# Tuning an antibody Fv against BH0976

The starting design is an antibody Fv that lies across the helices of its target, the BH0976 protein of Halalkalibacterium halodurans.

Target: MSDYSSRINALNREIGVLNDAISVAQSRRQELAETRRQLVTGKSQLSTDKELIKKPETGEPGSIGTHASNHEGAERSMVLKGHEDLPVQVQEMIDAIDSERDRLQDRIDGHRRSISSKRNTIRHLRERQRIENARKGS

Starting design: VH: EVQLVESGGGLVQPGGSLRLSCAASGFTLSRFEIHWVRQAPGKGLEWVAVIDPGTGSTAYADSVKGRFTISADTSKNTAYLQMNSLRAEDTAVYYCARDSDGVAGAFAYWGQGTLVTVSS VL: DIQMTQSPSSLSASVGDRVTITCRASQDIGRMLAWYQQKPGKAPKLLIYSASKLQSGVPSRFSGSGSGTDFTLTISSLQPEDFATYYCQQYYWEPLTFGQGTKVEIK

Here is the predicted structure of the unmutated complex.
């Protein structure tokens, strides 16, 4: 005997689970977007600081690099090296965030397709149940 | 910025046809279901149709089934509603709508609507 | 089809009031319920999805609660811009259906 109600109820429960999963994944994507914004701002600040350190200082009262000790030249070199390493590390973090956001979007897209497919199946099952009920009542 | 713009509404006689367009921008049409929802003057909201542009899957309200056809052209990022055999009760403002980023089936983005008047 | 019934059909309130609107589904829809605000001549605006999750850009004075068949939209302190018609909508299965609306008027 055909009773489609058990299958329809199971599909509706699956749709509910999929909608919950979409909501969780979207919330995670929003959190990553905020973190990304902070990292982009921080990377921009590092680039500004690096340009200030690189500026040649000639003839100014505070510019004693070439006449001063190698100590000042070495300290400047260490600061520039640190600034060069940090922007690369920040960019690697941004790239990792972008990869994770793409993975989450692909998951959301897949869940949306599954929900659409399950809704279509439910529609067909409900129509078959209507036909079976009409045949039995006659 | 996500944006939906309807067009194609107007005055038509009973039995006539109209084709509504929903031009989308700020997102890729194939990634989201597109819905049509209508509102008769002074009345509430009535869901009309849905398309999944990625698969072509569609569904319709019983009140329009067989008369209306929803479609999409992903190359133009535009959805359409072909309305045939129009009746006086089809008179409404027609909105296109897109799902929320957070769930399928809740509409976060709406166009401003296009008025369809079916009158002799 | 899932029928959505809102209560009240209209209400009058003053700025600063706490406003509560209810929505009842004709069957268990879990948490698959959304709330919309609509002003005359404008498209609906999504306020709440998943029964209680606030849509981005919506003021925190709006909140939703409920699951199963009984749902509530609350405005904790009504503002002048909140005078509008409010609709609930289920997205459990097709056809997607809306409540009849609740008109919130000043006074």
């Amino acid at each position: 005997m055909s009773d489609y109600s058990s299958r329809i109820n199971a599909l509706n429960r699956e749709i509910g689970v999929l909608n919950d999963a979409i909501s969780v994944a979207q919330s995670r994507r929003q959190e990553l977007a905020e973190t990304r914004r902070q990292l982009v701002t921080g990377k921009s600040q590092l680039s500004t600081d690096k340009e200030l350190i690189k500026k040649p200082e000639t003839g100014e009262p505070g510019s004693i690099g070439t006449h001063a000790s190698n100590h000042e030249g070495a300290e400047r070199s260490m600061v520039l090296k640190g600034h060069e390493d940090l922007p690369v590390q920040v960019q690697e973090m941004i790239d990792a965030i972008d990869s994770e956001r793409d993975r989450l979007q692909d998951r959301i897209d897949g869940h949306r397709r599954s929900i659409s497919s399950k809704r279509n199946t439910i529609r067909h099952l409900r129509e078959r149940q209507r036909i079976e009920n009409a045949r039995k009542g006659s | 910025e996500v944006q939906l713009v309807e067009s194609g509404g107007g005055l038509v006689q009973p039995g006539g046809s109209l084709r509504l367009s929903c031009a989308a921008s700020g997102f890729t049409l194939s990634r989201f279901e597109i819905h049509w929802v209508r509102q008769a003057p002074g009345k509430g909201l009535e869901w009309v149709a849905v398309i999944d542009p990625g698969t072509g899957s569609t569904a319709y309200a019983d009140s329009v089934k067989g008369r209306f056809t929803i479609s999409a052209d992903t190359s133009k990022n535009t959805a359409y509603l072909q309305m045939n055999s129009l009746r006086a009760e089809d008179t409404a403002v027609y909105y296109c709508a897109r799902d929320s980023d957070g769930v399928a089936g809740a509409f976060a983005y709406w166009g401003q609507g296009t008025l369809v008047t079916v009158s002799s | 089809d899932i029928q959505m019934t809102q209560s009240p059909s209209s209400l009058s309130a003053s700025v600063g009031d706490r406003v509560t609107i209810t929505c009842r589904a004709s069957q268990d829809i879990g948490r698959m319920l959304a709330w919309y605000q609509q002003k005359p001549g404008k498209a609906p605006k999504l306020l709440i999805y998943s029964a209680s999750k606030l849509q981005s850009g919506v003021p925190s004075r709006f909140s939703g609660s409920g699951s199963g068949t009984d749902f509530t939209l609350t405005i904790s302190s009504l503002q002048p811009e909140d005078f509008a018609t409010y609709y609930c909508q289920q997205y459990y299965w097709e056809p997607l259906t809306f409540g009849q609306g609740t008109k919130v008027e000043i006074k």

Structures and outcomes alike come from computer prediction, not measurement. Binder residues carry H: (heavy chain) or L: (light chain) and are numbered sequentially along each chain. Unprefixed residues are the target's.

CDR-H3 touches Asn19, Ser23, Gln26, Arg112 and Ile115, while CDR-L3 reaches Ile8, Asn12, Arg119, Arg123 and Arg126. Salt bridges join H:Arg31 to Asp109, H:Asp99 to Arg112 and L:Glu94 to Arg123. Each mutant is compared with the template, the best design so far.

## 1. L:Tyr92

Does swapping L:tyrosine 92 to histidine give the target a stronger partner?

Result: No, a predicted equivalent. Either ring rests on Asn12 from this CDR-L3 position. Elsewhere, H:Glu33 gains a salt bridge to Arg123 and H:Ser57 a hydrogen bond to Asn120, without net benefit.

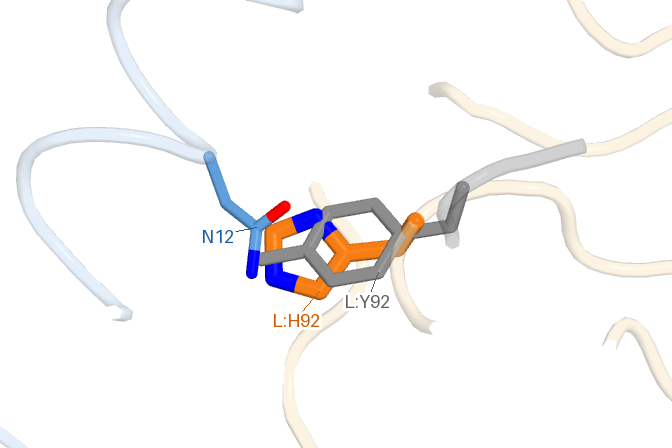
L:tyrosine 92 to histidine, with the old side chain gray, the new one orange and target Asn12 blue. In every panel, a dashed line is a polar contact in that particular model; the description keeps to bonds found in a majority of the models.

## 2. H:Ser57

How does H:serine 57 to tryptophan change affinity?

Result: It probably leaves predicted affinity unchanged. In CDR-H2, serine has no steady contact, whereas tryptophan leans on Arg123. Lost hydrogen bonds to Asn19, Ser23 and Ser116 elsewhere may offset that gain.

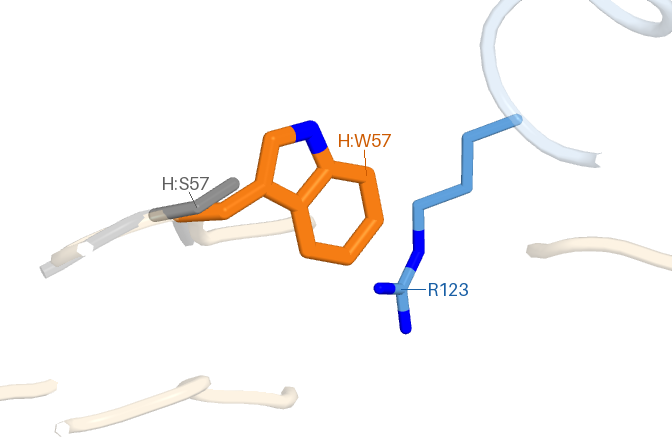
H:serine 57 to tryptophan near Arg123, with the old binder overlaid on the new pose.

## 3. H:Asp101

Rank H:aspartate 101 to glutamate against the template: which binds more strongly?

Result: Neither; they look equivalent in the model. In CDR-H3, aspartate lies against Gln26 and bonds to Arg112 through its backbone. The longer glutamate only grazes Ile22 and Arg112, though a new salt bridge between L:Asp1 and Arg126 may compensate.

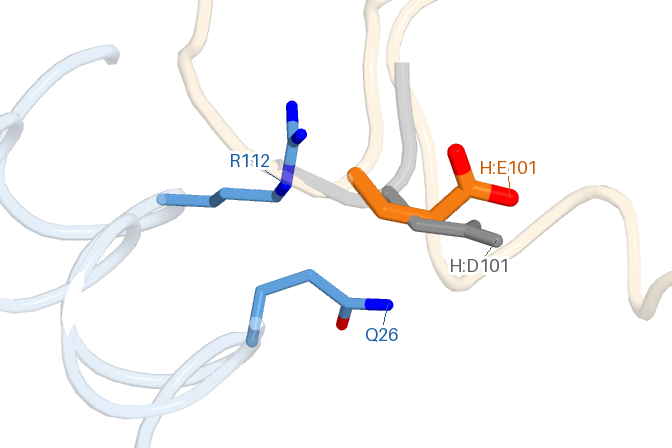
H:aspartate 101 to glutamate, with Gln26 and Arg112.

## 4. L:Glu94

Does L:glutamate 94 to asparagine make a stronger partner?

Result: No, a weaker one is predicted. This CDR-L3 glutamate rests on Arg119 and pairs with Arg123, a salt bridge that neutral asparagine cannot make. The lost charge is a plausible cause, but the mutant's pose is too uncertain to read its contacts.

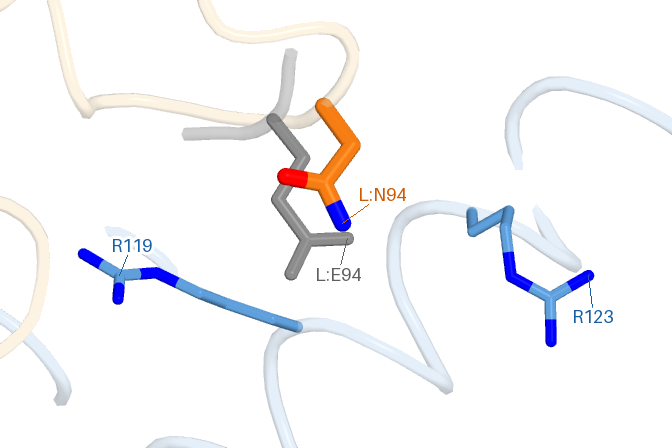
L:glutamate 94 to asparagine, with Arg119 and Arg123.

## 5. L:Met32

What does L:methionine 32 to valine do to affinity?

Result: Probably nothing, by the prediction. Methionine reaches Gly16 from CDR-L1, while the shorter valine makes no steady contact. Other contacts reshuffle, and touching Gly16 seems dispensable.

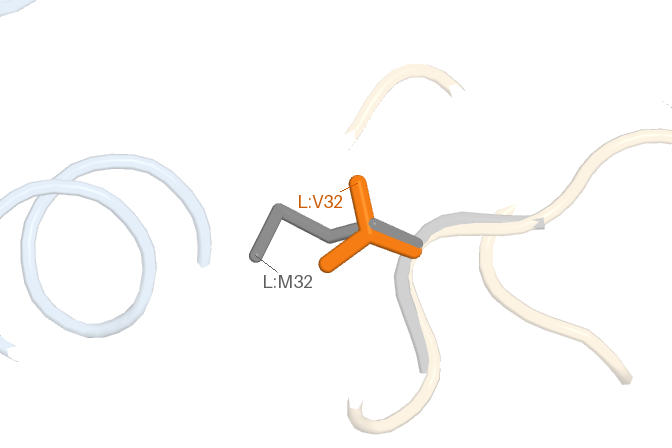
L:methionine 32 to valine, with the old binder overlaid on the new pose and no target residue close enough to draw.

## 6. H:Phe32

Which binds more strongly, the H:phenylalanine 32 to glutamine mutant or the template?

Result: Neither is predicted to lead. The CDR-H1 ring lies against Arg112, whereas glutamine hydrogen-bonds to Arg119. The binder adopts a different pose, so the tie says little about this position in the original arrangement.

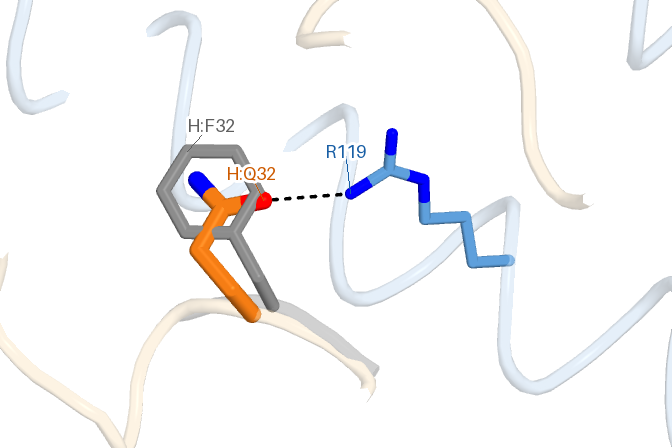
H:phenylalanine 32 to glutamine near Arg119, with the old binder overlaid on the new pose.

## 7. L:Trp93

Does L:tryptophan 93 to asparagine give the target a stronger partner?

Result: Yes, a stronger one is predicted, and it becomes the template. Tryptophan presses against Ile8, Asn12 and Arg126 from CDR-L3. Asparagine gives up Ile8 but hydrogen-bonds to the other two and still rests on Arg126, suggesting that these polar neighbors suit an amide better than a bulky ring. The H:Glu33 and H:Ser57 bonds seen in mutant 1 also return, though they brought no gain there.

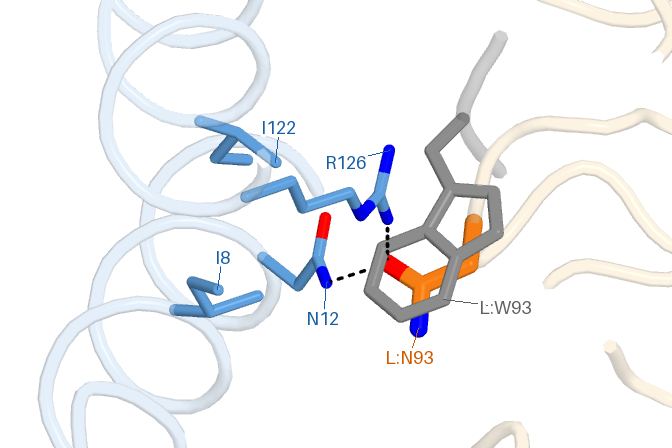
L:tryptophan 93 to asparagine, with Ile8, Asn12, Ile122 and Arg126.

## 8. H:Gly102

How does H:glycine 102 to phenylalanine change affinity?

Result: It raises predicted affinity greatly, and the swap is carried forward. Glycine offers only a backbone hydrogen bond to Ser23. Phenylalanine keeps that bond and spreads from CDR-H3 over Ser23, Gln26, Ser27 and Gln30, while H:Asp101 gains a backbone bond to Gln26. Covering successive helical turns probably explains the gain, since even polar side chains offer carbon surfaces for a ring to lie on.

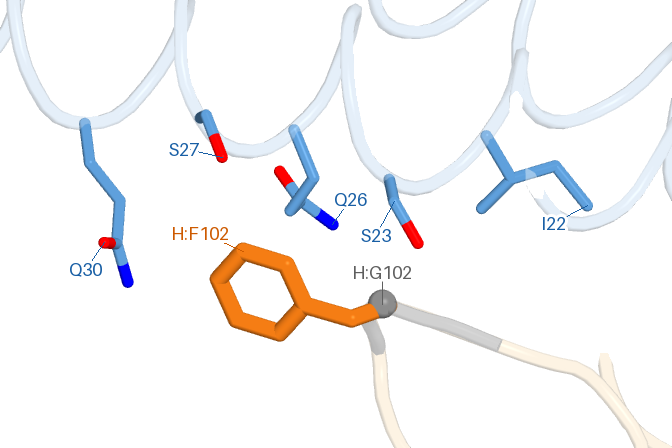
H:glycine 102 to phenylalanine, with Ile22, Ser23, Gln26, Ser27 and Gln30.

## 9. H:Arg31

Rank H:arginine 31 to leucine against the template: which binds more strongly?

Result: Neither; the model puts them level. Leucine forfeits the CDR-H1 salt bridge to Asp109 and merely brushes Arg112. Either that bridge is worth little, or new hydrogen bonds from L:Tyr92 to Asn9 and Asn12 make up for it.

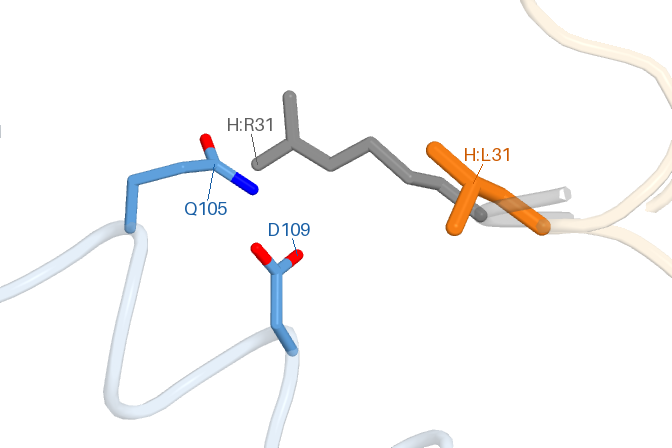
H:arginine 31 to leucine, with Gln105 and Asp109.

## 10. H:Phe102

Does H:phenylalanine 102 to leucine make a stronger partner?

Result: No, a far weaker one is predicted. Leucine keeps only the Gln26 contact, losing Ser23, Ser27 and Gln30, and H:Asp101 no longer nestles against Gln26. Hydrophobicity alone seems insufficient without the ring's broad, flat face.

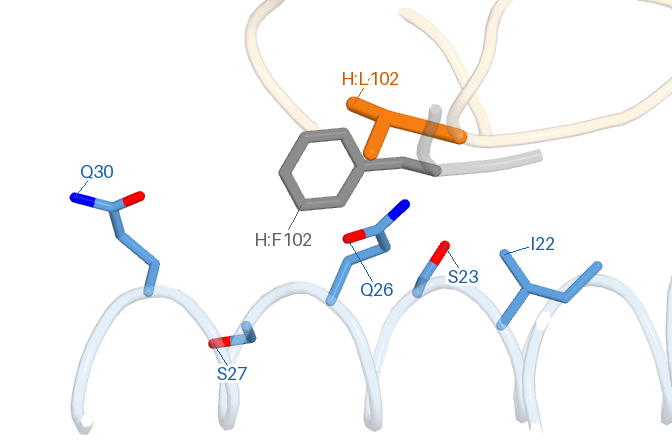
H:phenylalanine 102 to leucine, with Ile22, Ser23, Gln26, Ser27 and Gln30.

## 11. H:Phe32

What does H:phenylalanine 32 to tryptophan do to affinity?

Result: It probably leaves computed affinity unchanged. Both rings rest on Arg112, and the larger one finds no additional partner. Elsewhere, L:Glu94 gains a salt bridge to Arg126 while H:Asp101 loses its packing against Gln26.

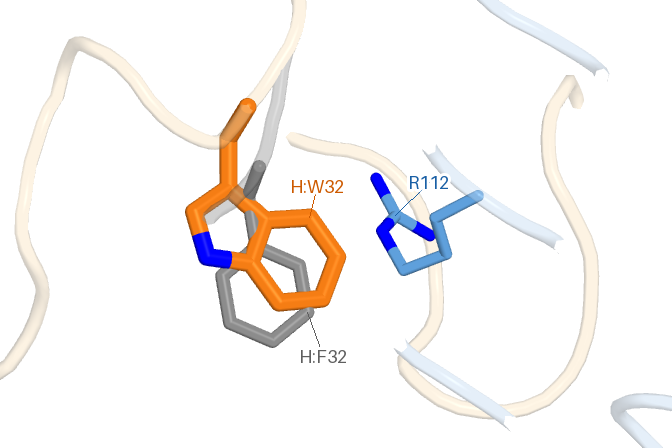
H:phenylalanine 32 to tryptophan, with Arg112.

## 12. H:Asp101

Which binds more strongly, the H:aspartate 101 to threonine mutant or the template?

Result: The template, by a wide predicted margin. Threonine still lies against Gln26 and keeps the backbone bond to Arg112, but loses the one to Gln26. That hardly explains so large a drop, since glutamate was tolerated on an earlier template with scant contact. Threonine's branching next to the backbone may strain the loop.

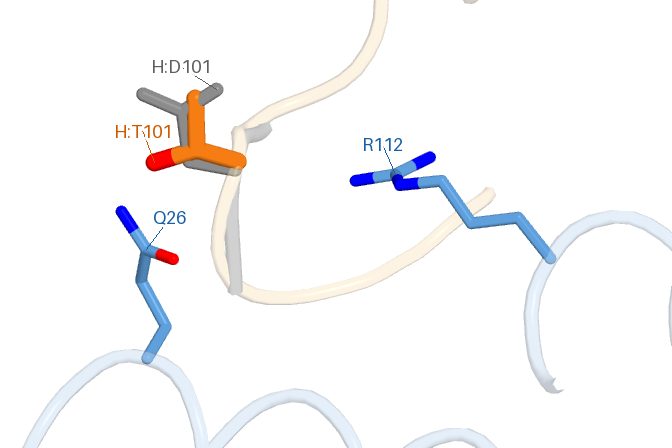
H:aspartate 101 to threonine, with Gln26 and Arg112.

## 13. H:Val103

Does H:valine 103 to tryptophan give the target a stronger partner?

Result: No, the model expects a much weaker one. Valine sits against Asn19, whereas tryptophan only skims Asn19 and Arg112. This CDR-H3 position probably lacks room to seat so large a ring.

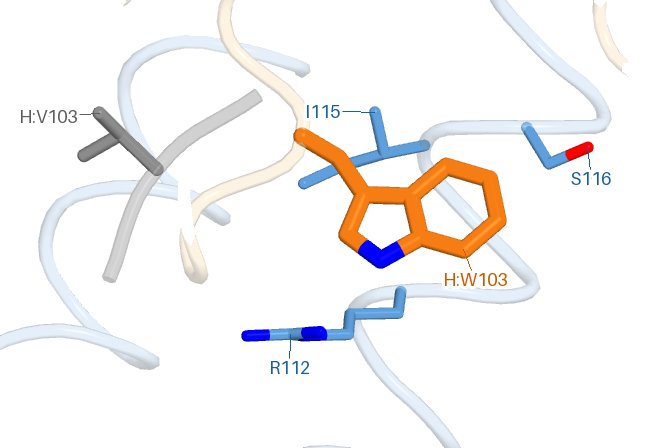
H:valine 103 to tryptophan near Arg112, Ile115 and Ser116, with the old binder overlaid on the new pose.

## 14. L:Tyr91

How does L:tyrosine 91 to tryptophan change affinity?

Result: It probably lowers predicted affinity. In this template, tyrosine only lightly touches Asn19 and Arg119. Tryptophan settles against Asn19, but nearby L:Asn93 loses its hydrogen bond to Arg126, so the added bulk may disturb CDR-L3.

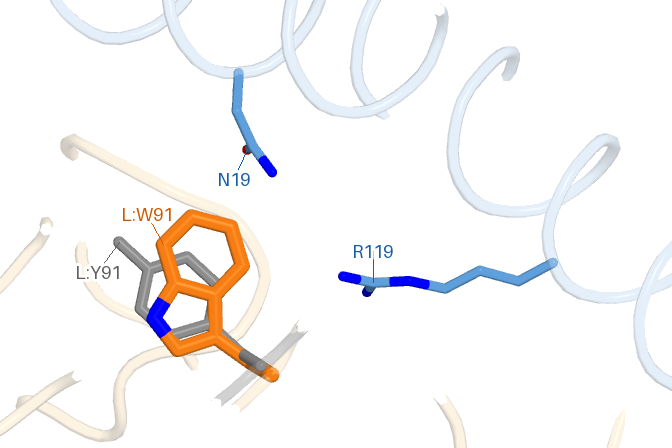
L:tyrosine 91 to tryptophan, with Asn19 and Arg119.

## 15. H:Phe32

Rank H:phenylalanine 32 to tyrosine against the template: which binds more strongly?

Result: Neither; they are predicted equivalents. The ring still rests on Arg112, and the added hydroxyl makes no new bond to the target.

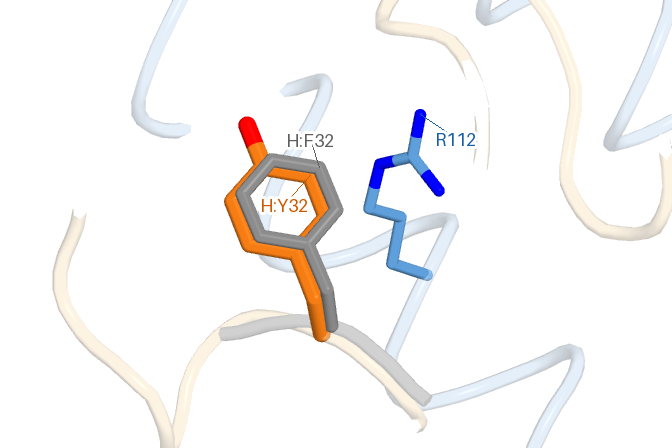
H:phenylalanine 32 to tyrosine, with Arg112.

## 16. H:Asp101

Does H:aspartate 101 to tyrosine make a stronger partner?

Result: No, an equivalent one in the model. Tyrosine leaves Gln26 to lie along Ile108, Asp109 and Arg112, hydrogen-bonding to Asp109 and keeping the backbone bond to Arg112. Losses elsewhere may cancel the gain: H:Phe32 leaves Arg112, and H:Phe102 drops its backbone bond to Ser23. Negative charge appears optional here.

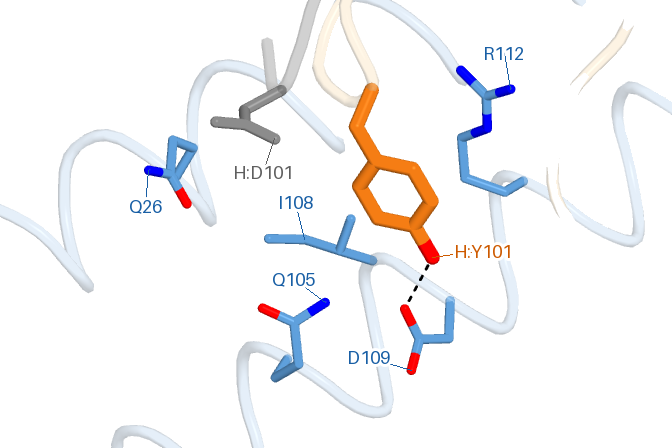
H:aspartate 101 to tyrosine, with Gln26, Gln105, Ile108, Asp109 and Arg112.

## 17. H:Ser57

What does H:serine 57 to aspartate do to affinity?

Result: It probably raises predicted affinity, and the swap is kept. Serine now hydrogen-bonds to Asn120 and Arg123. Aspartate keeps the Asn120 bond and fits closer against that residue, although the Arg123 bond goes, as does one from H:Asp52 to Ser116. A negative charge may suit this arginine-rich surface, but it forms no salt bridge, so the contacts explain the gain only partly.

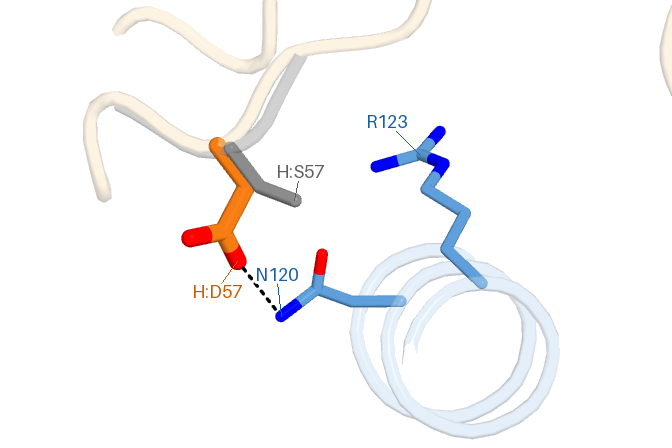
H:serine 57 to aspartate, with Asn120 and Arg123.

## What the target wants

The best design combines L:tryptophan 93 to asparagine, H:glycine 102 to phenylalanine and H:serine 57 to aspartate. It is predicted to bind far more strongly than the starting design, with a confidently modelled interface.

Final design: VH: EVQLVESGGGLVQPGGSLRLSCAASGFTLSRFEIHWVRQAPGKGLEWVAVIDPGTGDTAYADSVKGRFTISADTSKNTAYLQMNSLRAEDTAVYYCARDSDFVAGAFAYWGQGTLVTVSS VL: DIQMTQSPSSLSASVGDRVTITCRASQDIGRMLAWYQQKPGKAPKLLIYSASKLQSGVPSRFSGSGSGTDFTLTISSLQPEDFATYYCQQYYNEPLTFGQGTKVEIK

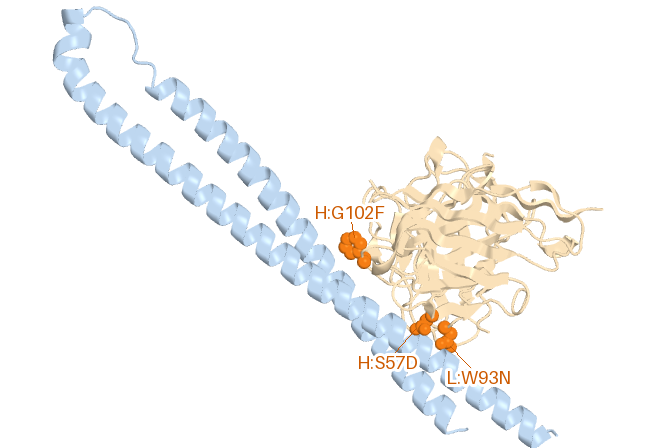
The final complex, with the target pale blue, the binder pale orange and the changed side chains as orange spheres.

The predictions favor a flat aromatic ring at H:102, covering Ser23, Gln26, Ser27 and Gln30, with compact H:Val103 against Asn19. They also favor small polar partners: L:Asn93 for Asn12 and Arg126, and H:Asp57 for Asn120. L:Glu94 appears worth keeping opposite Arg123. The H:Asp99 salt bridge to Arg112 is present in the starting and final designs but goes untested.

H:31, H:32, L:32 and L:92 tolerate the swaps tried without improving, and H:101 accepts glutamate or tyrosine. The predictions advise against threonine at H:101, leucine at H:102, asparagine at L:94, and tryptophan at H:103 or L:91. On this target, added bulk seems to pay where it can lie along a helix without unsettling neighboring contacts.